# Nanobody design against an IS3/IS911 family transposase

The target is a bacterial transposase of the IS3/IS911 family, possibly a single domain of it.

Target sequence: MSEKQRKSFTAQFKAKVALEAIRGEKTLNEIGREFGIHPNLVGQWKREVQEHAAGLFEAKRGPKPADPLADPEKL

Starting nanobody (both chains are numbered sequentially, with no antibody scheme): QVQLQESGGGLVQAGGSLRLSCAASGNINALSISGWYRQAPGKEREFVAGIIVDVPLRYADSVKGRFTISRDNAKNTVYLQMNSLKPEDTAVYYCAVLYIKLSPGGTNRFYWGQGTQVTVSS

Co-folded model of the target and the binder:
Amino acid sequence: MSEKQRKSFTAQFKAKVALEAIRGEKTLNEIGREFGIHPNLVGQWKREVQEHAAGLFEAKRGPKPADPLADPEKL
Amino acid sequence: QVQLQESGGGLVQAGGSLRLSCAASGNINALSISGWYRQAPGKEREFVAGIIVDVPLRYADSVKGRFTISRDNAKNTVYLQMNSLKPEDTAVYYCAVLYIKLSPGGTNRFYWGQGTQVTVSS
Repeated sequence: MSEKQRKSFTAQFKAKVALEAIRGEKTLNEIGREFGIHPNLVGQWKREVQEHAAGLFEAKRGPKPADPLADPEKL
Repeated sequence: QVQLQESGGGLVQAGGSLRLSCAASGNINALSISGWYRQAPGKEREFVAGIIVDVPLRYADSVKGRFTISRDNAKNTVYLQMNSLKPEDTAVYYCAVLYIKLSPGGTNRFYWGQGTQVTVSS
């Protein structure tokens, strides 16, 4: 069994990998080999970032502006 | 704590150009998803352009081919280059940034700028 079976990846590493996939200059397989990661994980992290982005961009009005006096529980 | 400062708005003739900037202060060790939005008088705020770090991802149909979003990572600044401006582009332009972590229990943090006025006269 590989010692990487249950490895916990840092948020920074995941973001770096996901960004490479989003750039589109390399295939998921190439990124996987370069970073030592199964291509399915590269694809998963790419999709997670894209889902957050879609949430932000598809909200026609965007999230509400922060207002320090309007709703304390959102601060 | 992150603060966003927009700049570059102003009055411009139709057909002209402006470049908006959104500078983020503070150190954030997280992936940024940034967007520009605008709100014209009497209208709802609408999405204009979005970028993941320095990779442009989406433009509203009304601005495609005329506006370009970009980011200077060293300056922590997102830009909106607006060419071939039309009176219909008149609005207050807001930047927004979502910082995300791809970790269980990671906290996403969201920030708006205060807005910058763009006025395009015929």

Every structure and every change in binding described here is a computed prediction rather than a measurement.

## CDR2 and CDR3

What happens when the binder changes Gly50 to Lys, Asp54 to Thr and Ile100 to Gly? Gly50 grazes target Phe57, Asp54 forms a salt bridge with target Arg23, and Ile100 packs against target Val49 and His52.

Predicted affinity falls sharply, and no reliable pose emerges. Crowding at 50, lost charge pairing or lost packing could each be responsible.

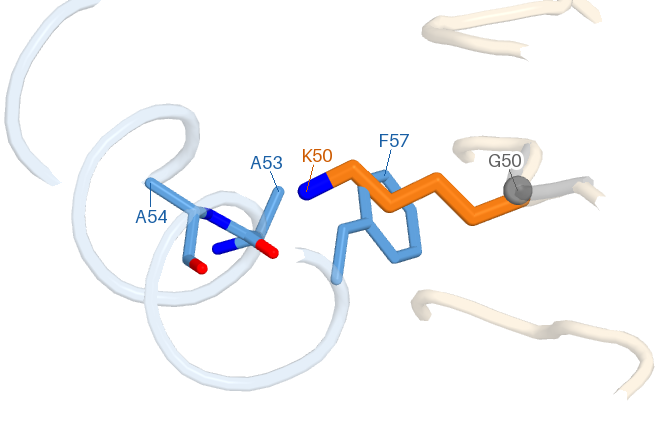
Gly50 to Lys on the earlier pose near target Ala53 and Phe57, with the old side chain gray, the new one orange and target residues blue. Throughout, dashed lines are the polar contacts of just the one model drawn; only those that persist from model to model count as bonds in the text.

How does the starting binder respond to Asp54 to Tyr, Leu102 to Tyr and Phe110 to Asn? Asp54 pairs with target Arg23. Leu102 rests on target Lys14 and Val49, its backbone hydrogen-bonding to Lys14, while Phe110 covers target Leu56 and Pro63.

Predicted binding is far weaker, with no dependable placement. Tyrosine may be too bulky at 102, and asparagine offers little nonpolar surface at 110.

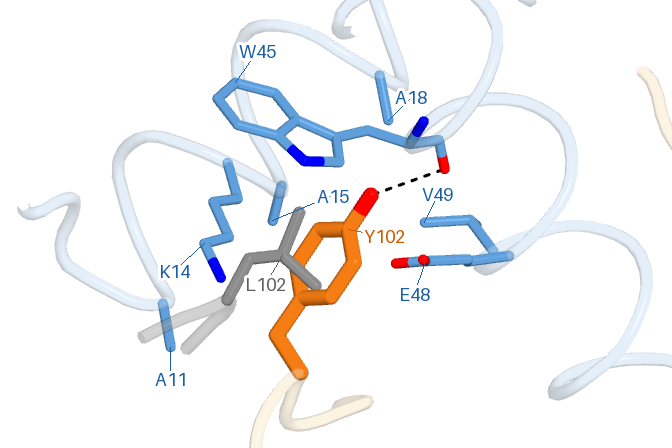
Leu102 to Tyr near target Lys14, Trp45 and Val49.

What about Val55 to Ile, Arg58 to Lys and Lys101 to Arg? Val55 touches target Arg23, Arg58 lies on target Phe57 and pairs with Glu58, and Lys101 meets target Ala11.

This is a better predicted binder and becomes the current lead. Lys58 and Arg101 keep their predecessors' contacts, while Ile55 also reaches target Ile22. Its extra carbon plausibly improves packing, though the three changes share the credit.

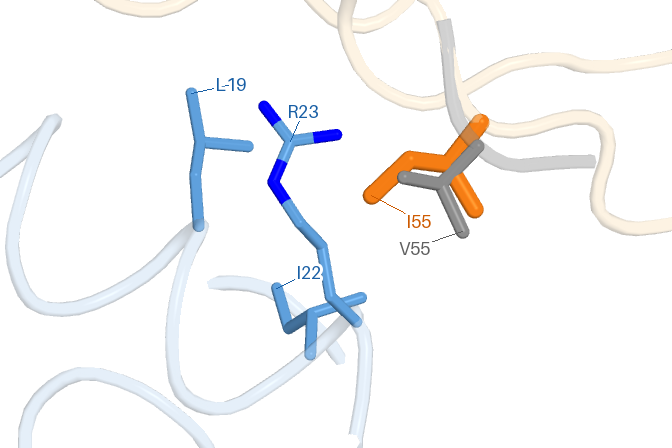
Val55 to Ile beside target Leu19, Ile22 and Arg23.

Where do Ser34 to Pro, Asp54 to Gln and Phe110 to Arg take the current lead? Ser34 brushes target Phe57, Asp54 bridges to target Arg23, and Phe110 sits against target Leu56 and Pro63.

The variant is far inferior by the score, and its position is uncertain. Proline may distort the backbone, glutamine cannot form a salt bridge, and arginine brings charge to a nonpolar contact.

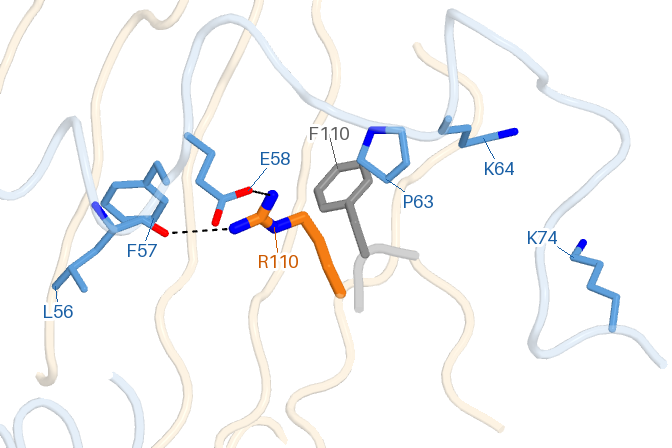
Phe110 to Arg near target Leu56 and Pro63.

## CDR1 and the CDR3 loop

What follows from Leu31 to Tyr, Ser103 to Lys and Asn108 to Arg? Leu31 nestles among target Ala15, Leu19 and Val49. Ser103 hydrogen-bonds to target Trp45 and Glu48, and Asn108 skims target His52.

The combination is predicted to diminish binding greatly, leaving no trustworthy pose. Larger side chains at 31 or 103 may not fit, but neither is tested alone.

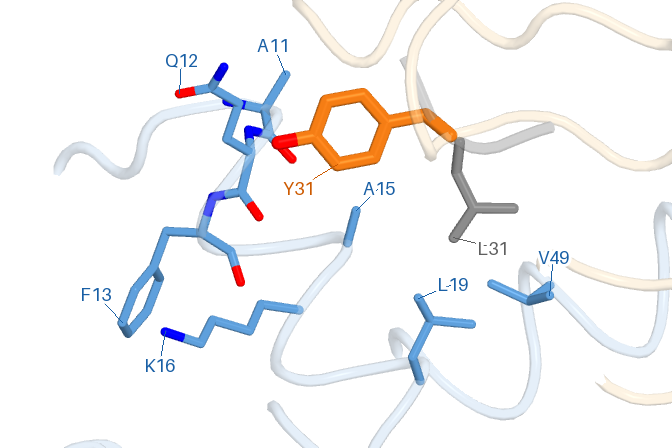
Leu31 to Tyr on the earlier pose, near target Ala15, Leu19 and Val49.

How do Leu31 to Gly, Val53 to Leu and Leu102 to Ser fare? Leu31 contacts target Ala15, Leu19 and Val49, and Val53 shares Leu19. Leu102 lies among target Lys14, Trp45, Glu48 and Val49.

Predicted affinity falls steeply, and the complex cannot be modelled with confidence. Shrinking two leucines probably strips away much of the hydrophobic contact around target Val49.

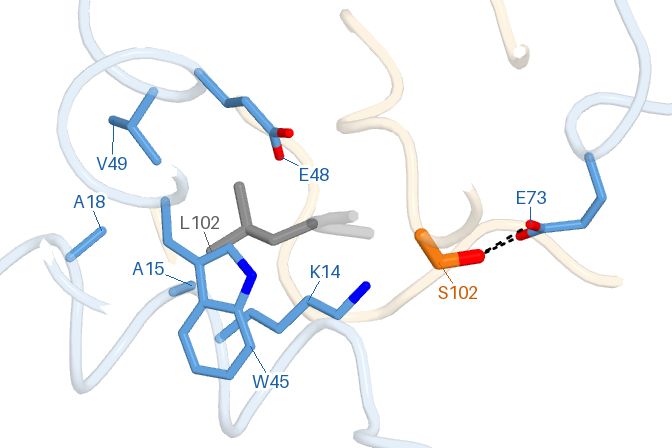
Leu102 to Ser near target Lys14, Trp45 and Val49.

What comes of Ala30 to Gly, Ser103 to Gly and Asn108 to Leu? Ala30 has no lasting target contact, Ser103 hydrogen-bonds to target Trp45 and Glu48, and Asn108 hardly reaches target His52.

Predicted binding is stronger, making this the current lead. Gly30 stays clear, Gly103 keeps a backbone bond to target Glu48, and Leu108 packs against target His52 and Lys74. Binder Ile33 gains target Val49 as Ile100 loses it. Binder Asn29 loses a hydrogen bond to target Gln12, and Asp54 its salt bridge. Fuller contact with target His52 or a more flexible loop may outweigh those losses.

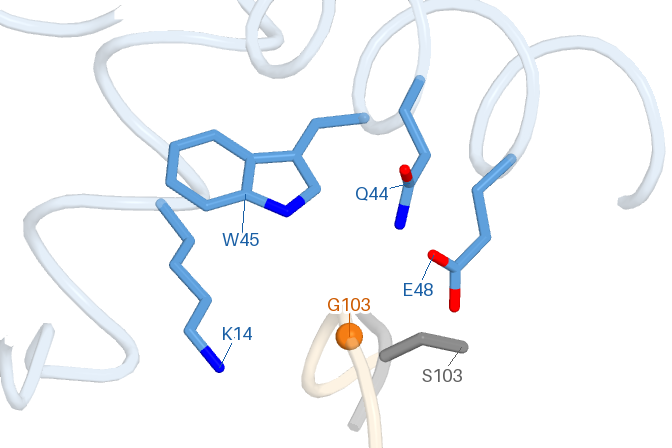
Ser103 to Gly beside target Trp45 and Glu48.

What if Gly50 to Asn accompanies two reversals, Lys58 to Arg and Gly103 to Ser? Gly50 lightly touches target Phe57, Lys58 leans on that ring, and the Gly103 backbone bonds to target Glu48.

The result is a much poorer predicted binder with no settled pose. Arg58 and Ser103 both appear in earlier designs that dock, so suspicion falls mainly on Asn50.

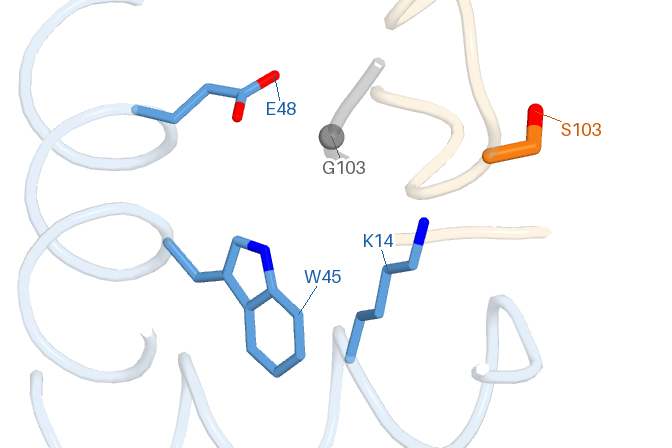
Gly103 to Ser on the earlier pose, near target Trp45 and Glu48.

## Around binder position 102

What do Ile55 to Met, Leu102 to Phe and Phe110 to Leu do to the current lead? Ile55 spans target Leu19, Ile22 and Arg23. Leu102 contacts target Lys14, Trp45, Glu48 and Val49, and Phe110 meets target Leu56.

Predicted affinity falls a long way, and no convincing complex forms. All three replacements are hydrophobic, so shape seems to matter, perhaps especially the rigid ring at 102.

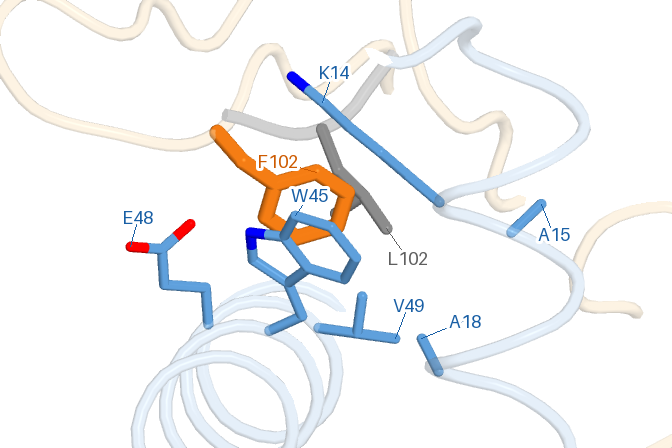
Leu102 to Phe near target Lys14, Trp45 and Val49.

What is the effect of Leu31 to Phe, Ile51 to Met and Leu102 to Tyr? Leu31 and Leu102 both press on target Val49, with Leu31 also on Ala15, while Ile51 only grazes target Phe57.

By the score this variant is greatly inferior, and its docking is unresolved. Two aromatic rings around the same target valine may overfill the space.

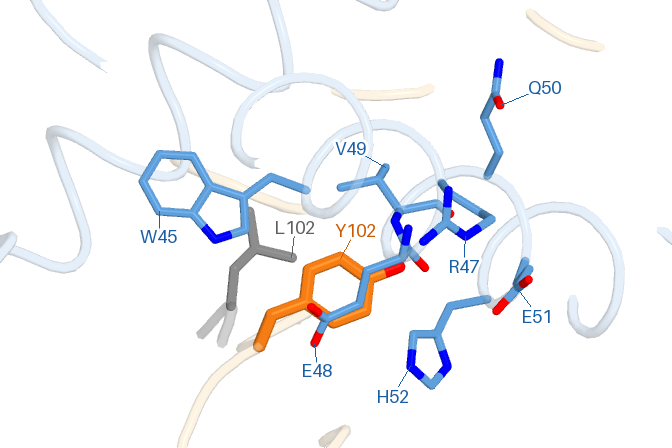
Leu102 to Tyr on the earlier pose, near target Trp45, Glu48 and Val49.

How does the binder take Gly50 to Pro, Leu57 to Arg and Leu102 to Ala? Gly50 brushes target Phe57, Leu57 packs against it, and Leu102 occupies its site between target Lys14 and Val49.

Predicted binding is much weaker, without a credible pose. Alanine probably leaves a gap at 102, and proline may disrupt the strand at 50.

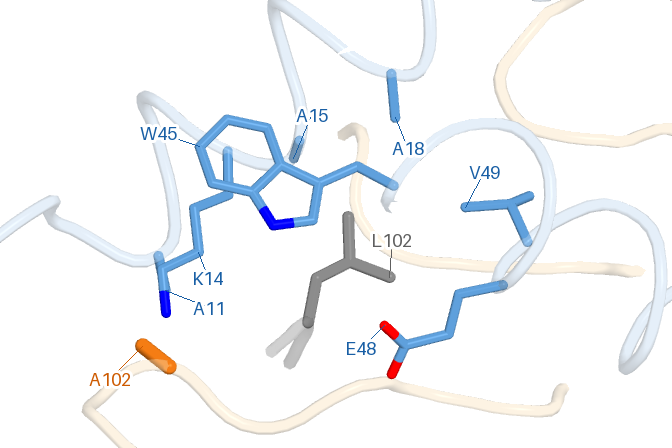
Leu102 to Ala on the earlier pose, near target Lys14, Trp45 and Val49.

And Gly50 to Asp, Leu102 to Pro and Phe110 to Tyr? Gly50 sits by target Phe57, Phe110 rests on target Leu56, and Leu102 both packs and makes a backbone hydrogen bond to target Lys14.

Together they are predicted to diminish binding severely, and placement is unreliable. Proline lacks a backbone NH and restricts the loop, while aspartate may bury a charge.

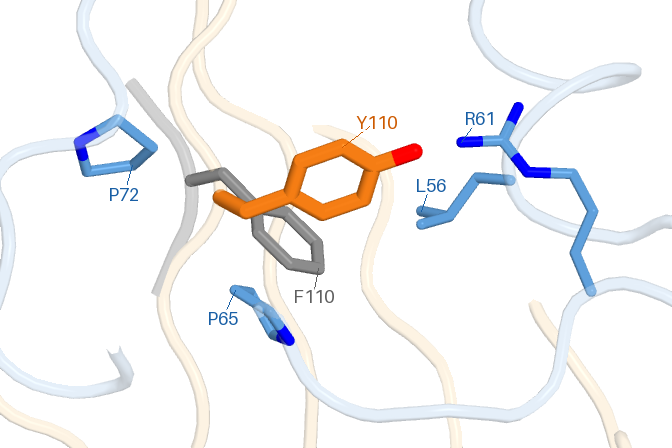
Phe110 to Tyr on the earlier pose, near target Leu56 and Pro65.

What results from Ile52 to Trp, Asp54 to Pro and Leu102 to Met? Ile52 fits against target Ile22, Val49 and Ala53, and Asp54 now just skims target Leu19 and Arg23. Leu102 still contacts target Lys14, Trp45, Glu48 and Val49.

This is a far poorer predicted binder, again without a firm pose. Tryptophan's bulk or proline's stiffness could upset CDR2, so the trial says little about methionine.

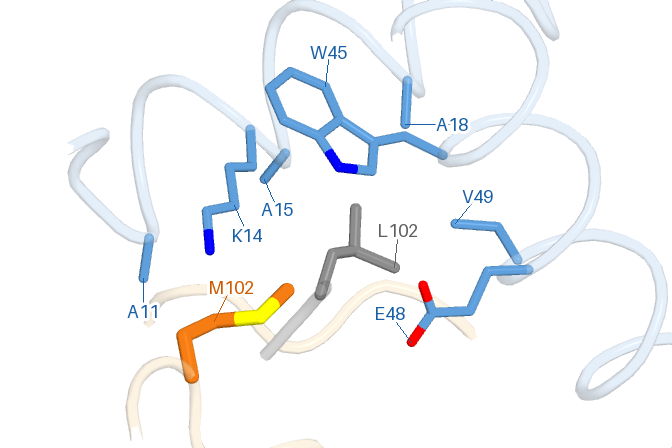
Leu102 to Met on the earlier pose, near target Lys14, Trp45 and Val49.

## Around target His52, Leu56 and Phe57

What happens with Gly50 to Met, Pro104 to Trp and Arg109 to Gly? Gly50 scarcely meets target Phe57, and the other two make no consistent target contact.

Predicted affinity falls markedly, and the binder shifts. Met50 packs against target Ala53, Leu56 and Phe57, Trp104 grazes target Glu48, and Gly109 stays clear. A few contacts appear elsewhere, but binder Ile33 loses target Val49 and Phe57, and Ile52 loses target Ala53. Methionine may be pushing its neighbors off the target, so a residue's new contacts can come at a cost.

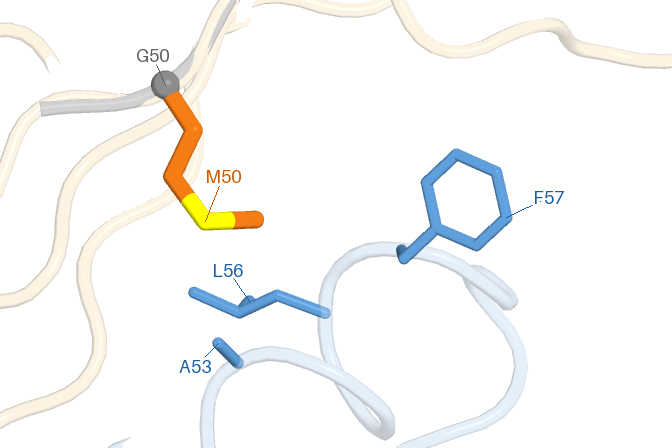
Gly50 to Met by target Ala53, Leu56 and Phe57, with the old binder laid onto the new pose.

Where do Leu57 to Arg, Leu98 to Phe and Phe110 to Leu leave the current lead? The old residues pack against target Phe57, His52 and Leu56, respectively.

Predicted binding is about the same, so the current lead stays. Arg57 retains target Phe57, Phe98 takes up target Leu56, and Leu110 moves to target Pro63. Binder Tyr37 adds packing with target Leu56 and Arg61. The ring at 98 may compensate for the one removed at 110.

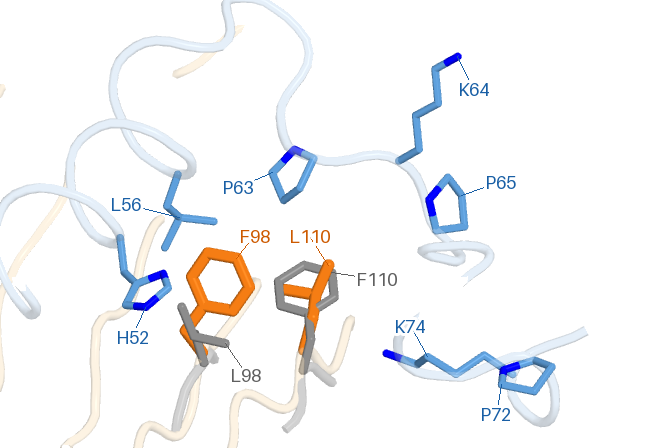
Phe110 to Leu and Leu98 to Phe near target His52, Leu56 and Pro63.

What about Val53 to Asp, Leu102 to Met and Leu108 to Arg? Val53 touches target Leu19, and Leu108 lies on target His52 and Lys74. Leu102 packs between target Lys14 and Val49, with its backbone bond to Lys14.

This set is predicted to boost binding and becomes the current lead. Met102 loses the backbone bond but adds target Ala15 to its packing. Arg108 gives up target Lys74 but hydrogen-bonds to His52, and Asp53 still touches target Leu19. Binder Leu31 regains target Leu19, and Tyr37 packs on target Leu56 and Arg61, while Ile33 loses target Val49.

Methionine's flexibility and arginine's hydrogen bond may both help. Each appeared in an earlier losing trial, where the accompanying changes may have been at fault.

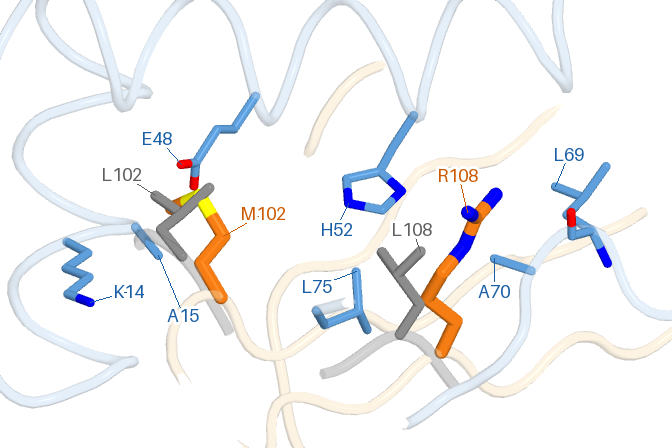
Leu102 to Met and Leu108 to Arg near target Lys14, Ala15, Glu48 and His52.

How does this lead respond to Ile33 to Arg, Ile55 to Ser and Phe110 to Arg? Ile33 contacts target His52, Ala53, Leu56 and Phe57. Ile55 covers target Leu19, Ile22 and Arg23, and Phe110 meets target Leu56 and Pro63.

Predicted binding is far weaker, and no pose is dependable. Three hydrophobic contacts turn polar or charged at once, which probably explains the loss.

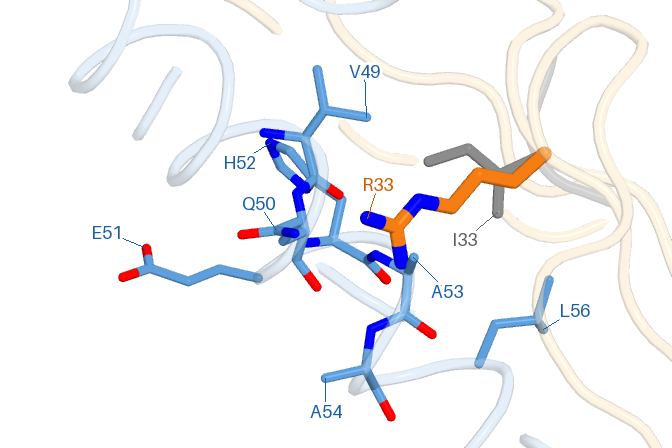
Ile33 to Arg on the earlier pose, near target His52, Ala53 and Leu56.

What do Leu31 to Tyr, Ile33 to Phe and Asp54 to Arg bring? Leu31 packs against target Ala15, Leu19 and Val49, Ile33 lies along target His52, Ala53, Leu56 and Phe57, and Asp54 once more pairs with target Arg23.

Predicted affinity falls heavily, with the binder's position left in doubt. The rings may crowd the target's helices, and Arg54 could repel target Arg23.

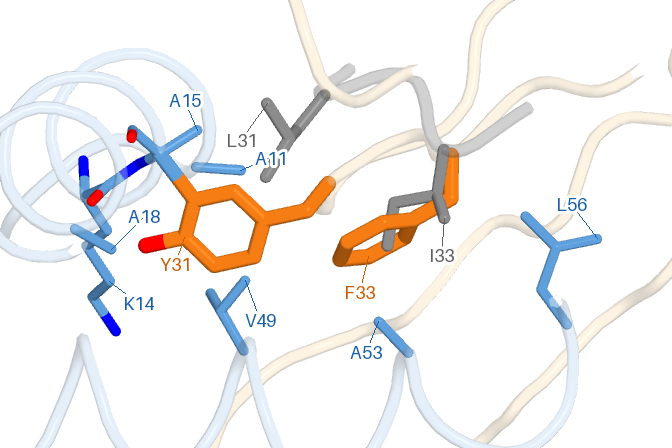
Ile33 to Phe and Leu31 to Tyr near target Ala15, Val49, Ala53 and Leu56.

## The whole interface

The best design carries Gly30, Asp53, Ile55, Lys58, Arg101, Met102, Gly103 and Arg108. It is a far better predicted binder than the start, and its interface is modelled with confidence.

Final sequence: QVQLQESGGGLVQAGGSLRLSCAASGNINGLSISGWYRQAPGKEREFVAGIIDDIPLKYADSVKGRFTISRDNAKNTVYLQMNSLKPEDTAVYYCAVLYIRMGPGGTRRFYWGQGTQVTVSS

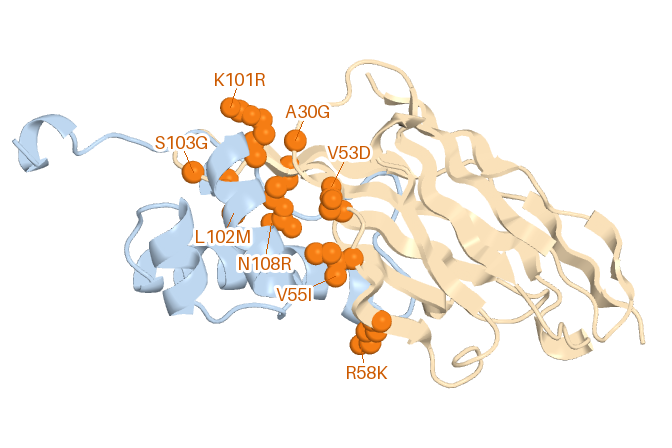
The final complex, with the target pale blue, the binder pale orange and side chains that differ from the start as orange spheres.

The predictions favor medium-sized, nonaromatic hydrophobic side chains against the target's helices. Binder Leu31, Ile33, Ile52 and Ile55 cover the surface formed by target Ala15, Leu19, Ile22, Val49, Ala53, Leu56 and Phe57. Position 102 suits methionine or leucine between target Lys14, Trp45 and Val49. Position 110 suits phenylalanine against target Leu56 and Pro63, though leucine is tolerated alongside Phe98 and Arg57. Framework residues Tyr37, Glu44, Phe47 and Trp112 hold the target's loop from Lys60 to Pro65.

Polar partners complete the modelled interface: binder Asp54 with target Arg23, Lys58 with target Glu58, and Arg108 with target His52. Every variant that replaces Asp54 fares badly, although its salt bridge comes and goes.

The predictions argue against any side chain at Gly50, aromatic or very small residues at 31 and 102, bulky residues at 33 and 52, and strongly polar ones at 33, 55 and 110. Because changes always come in threes, these preferences are inferences, firmest where different replacements repeatedly give the same result.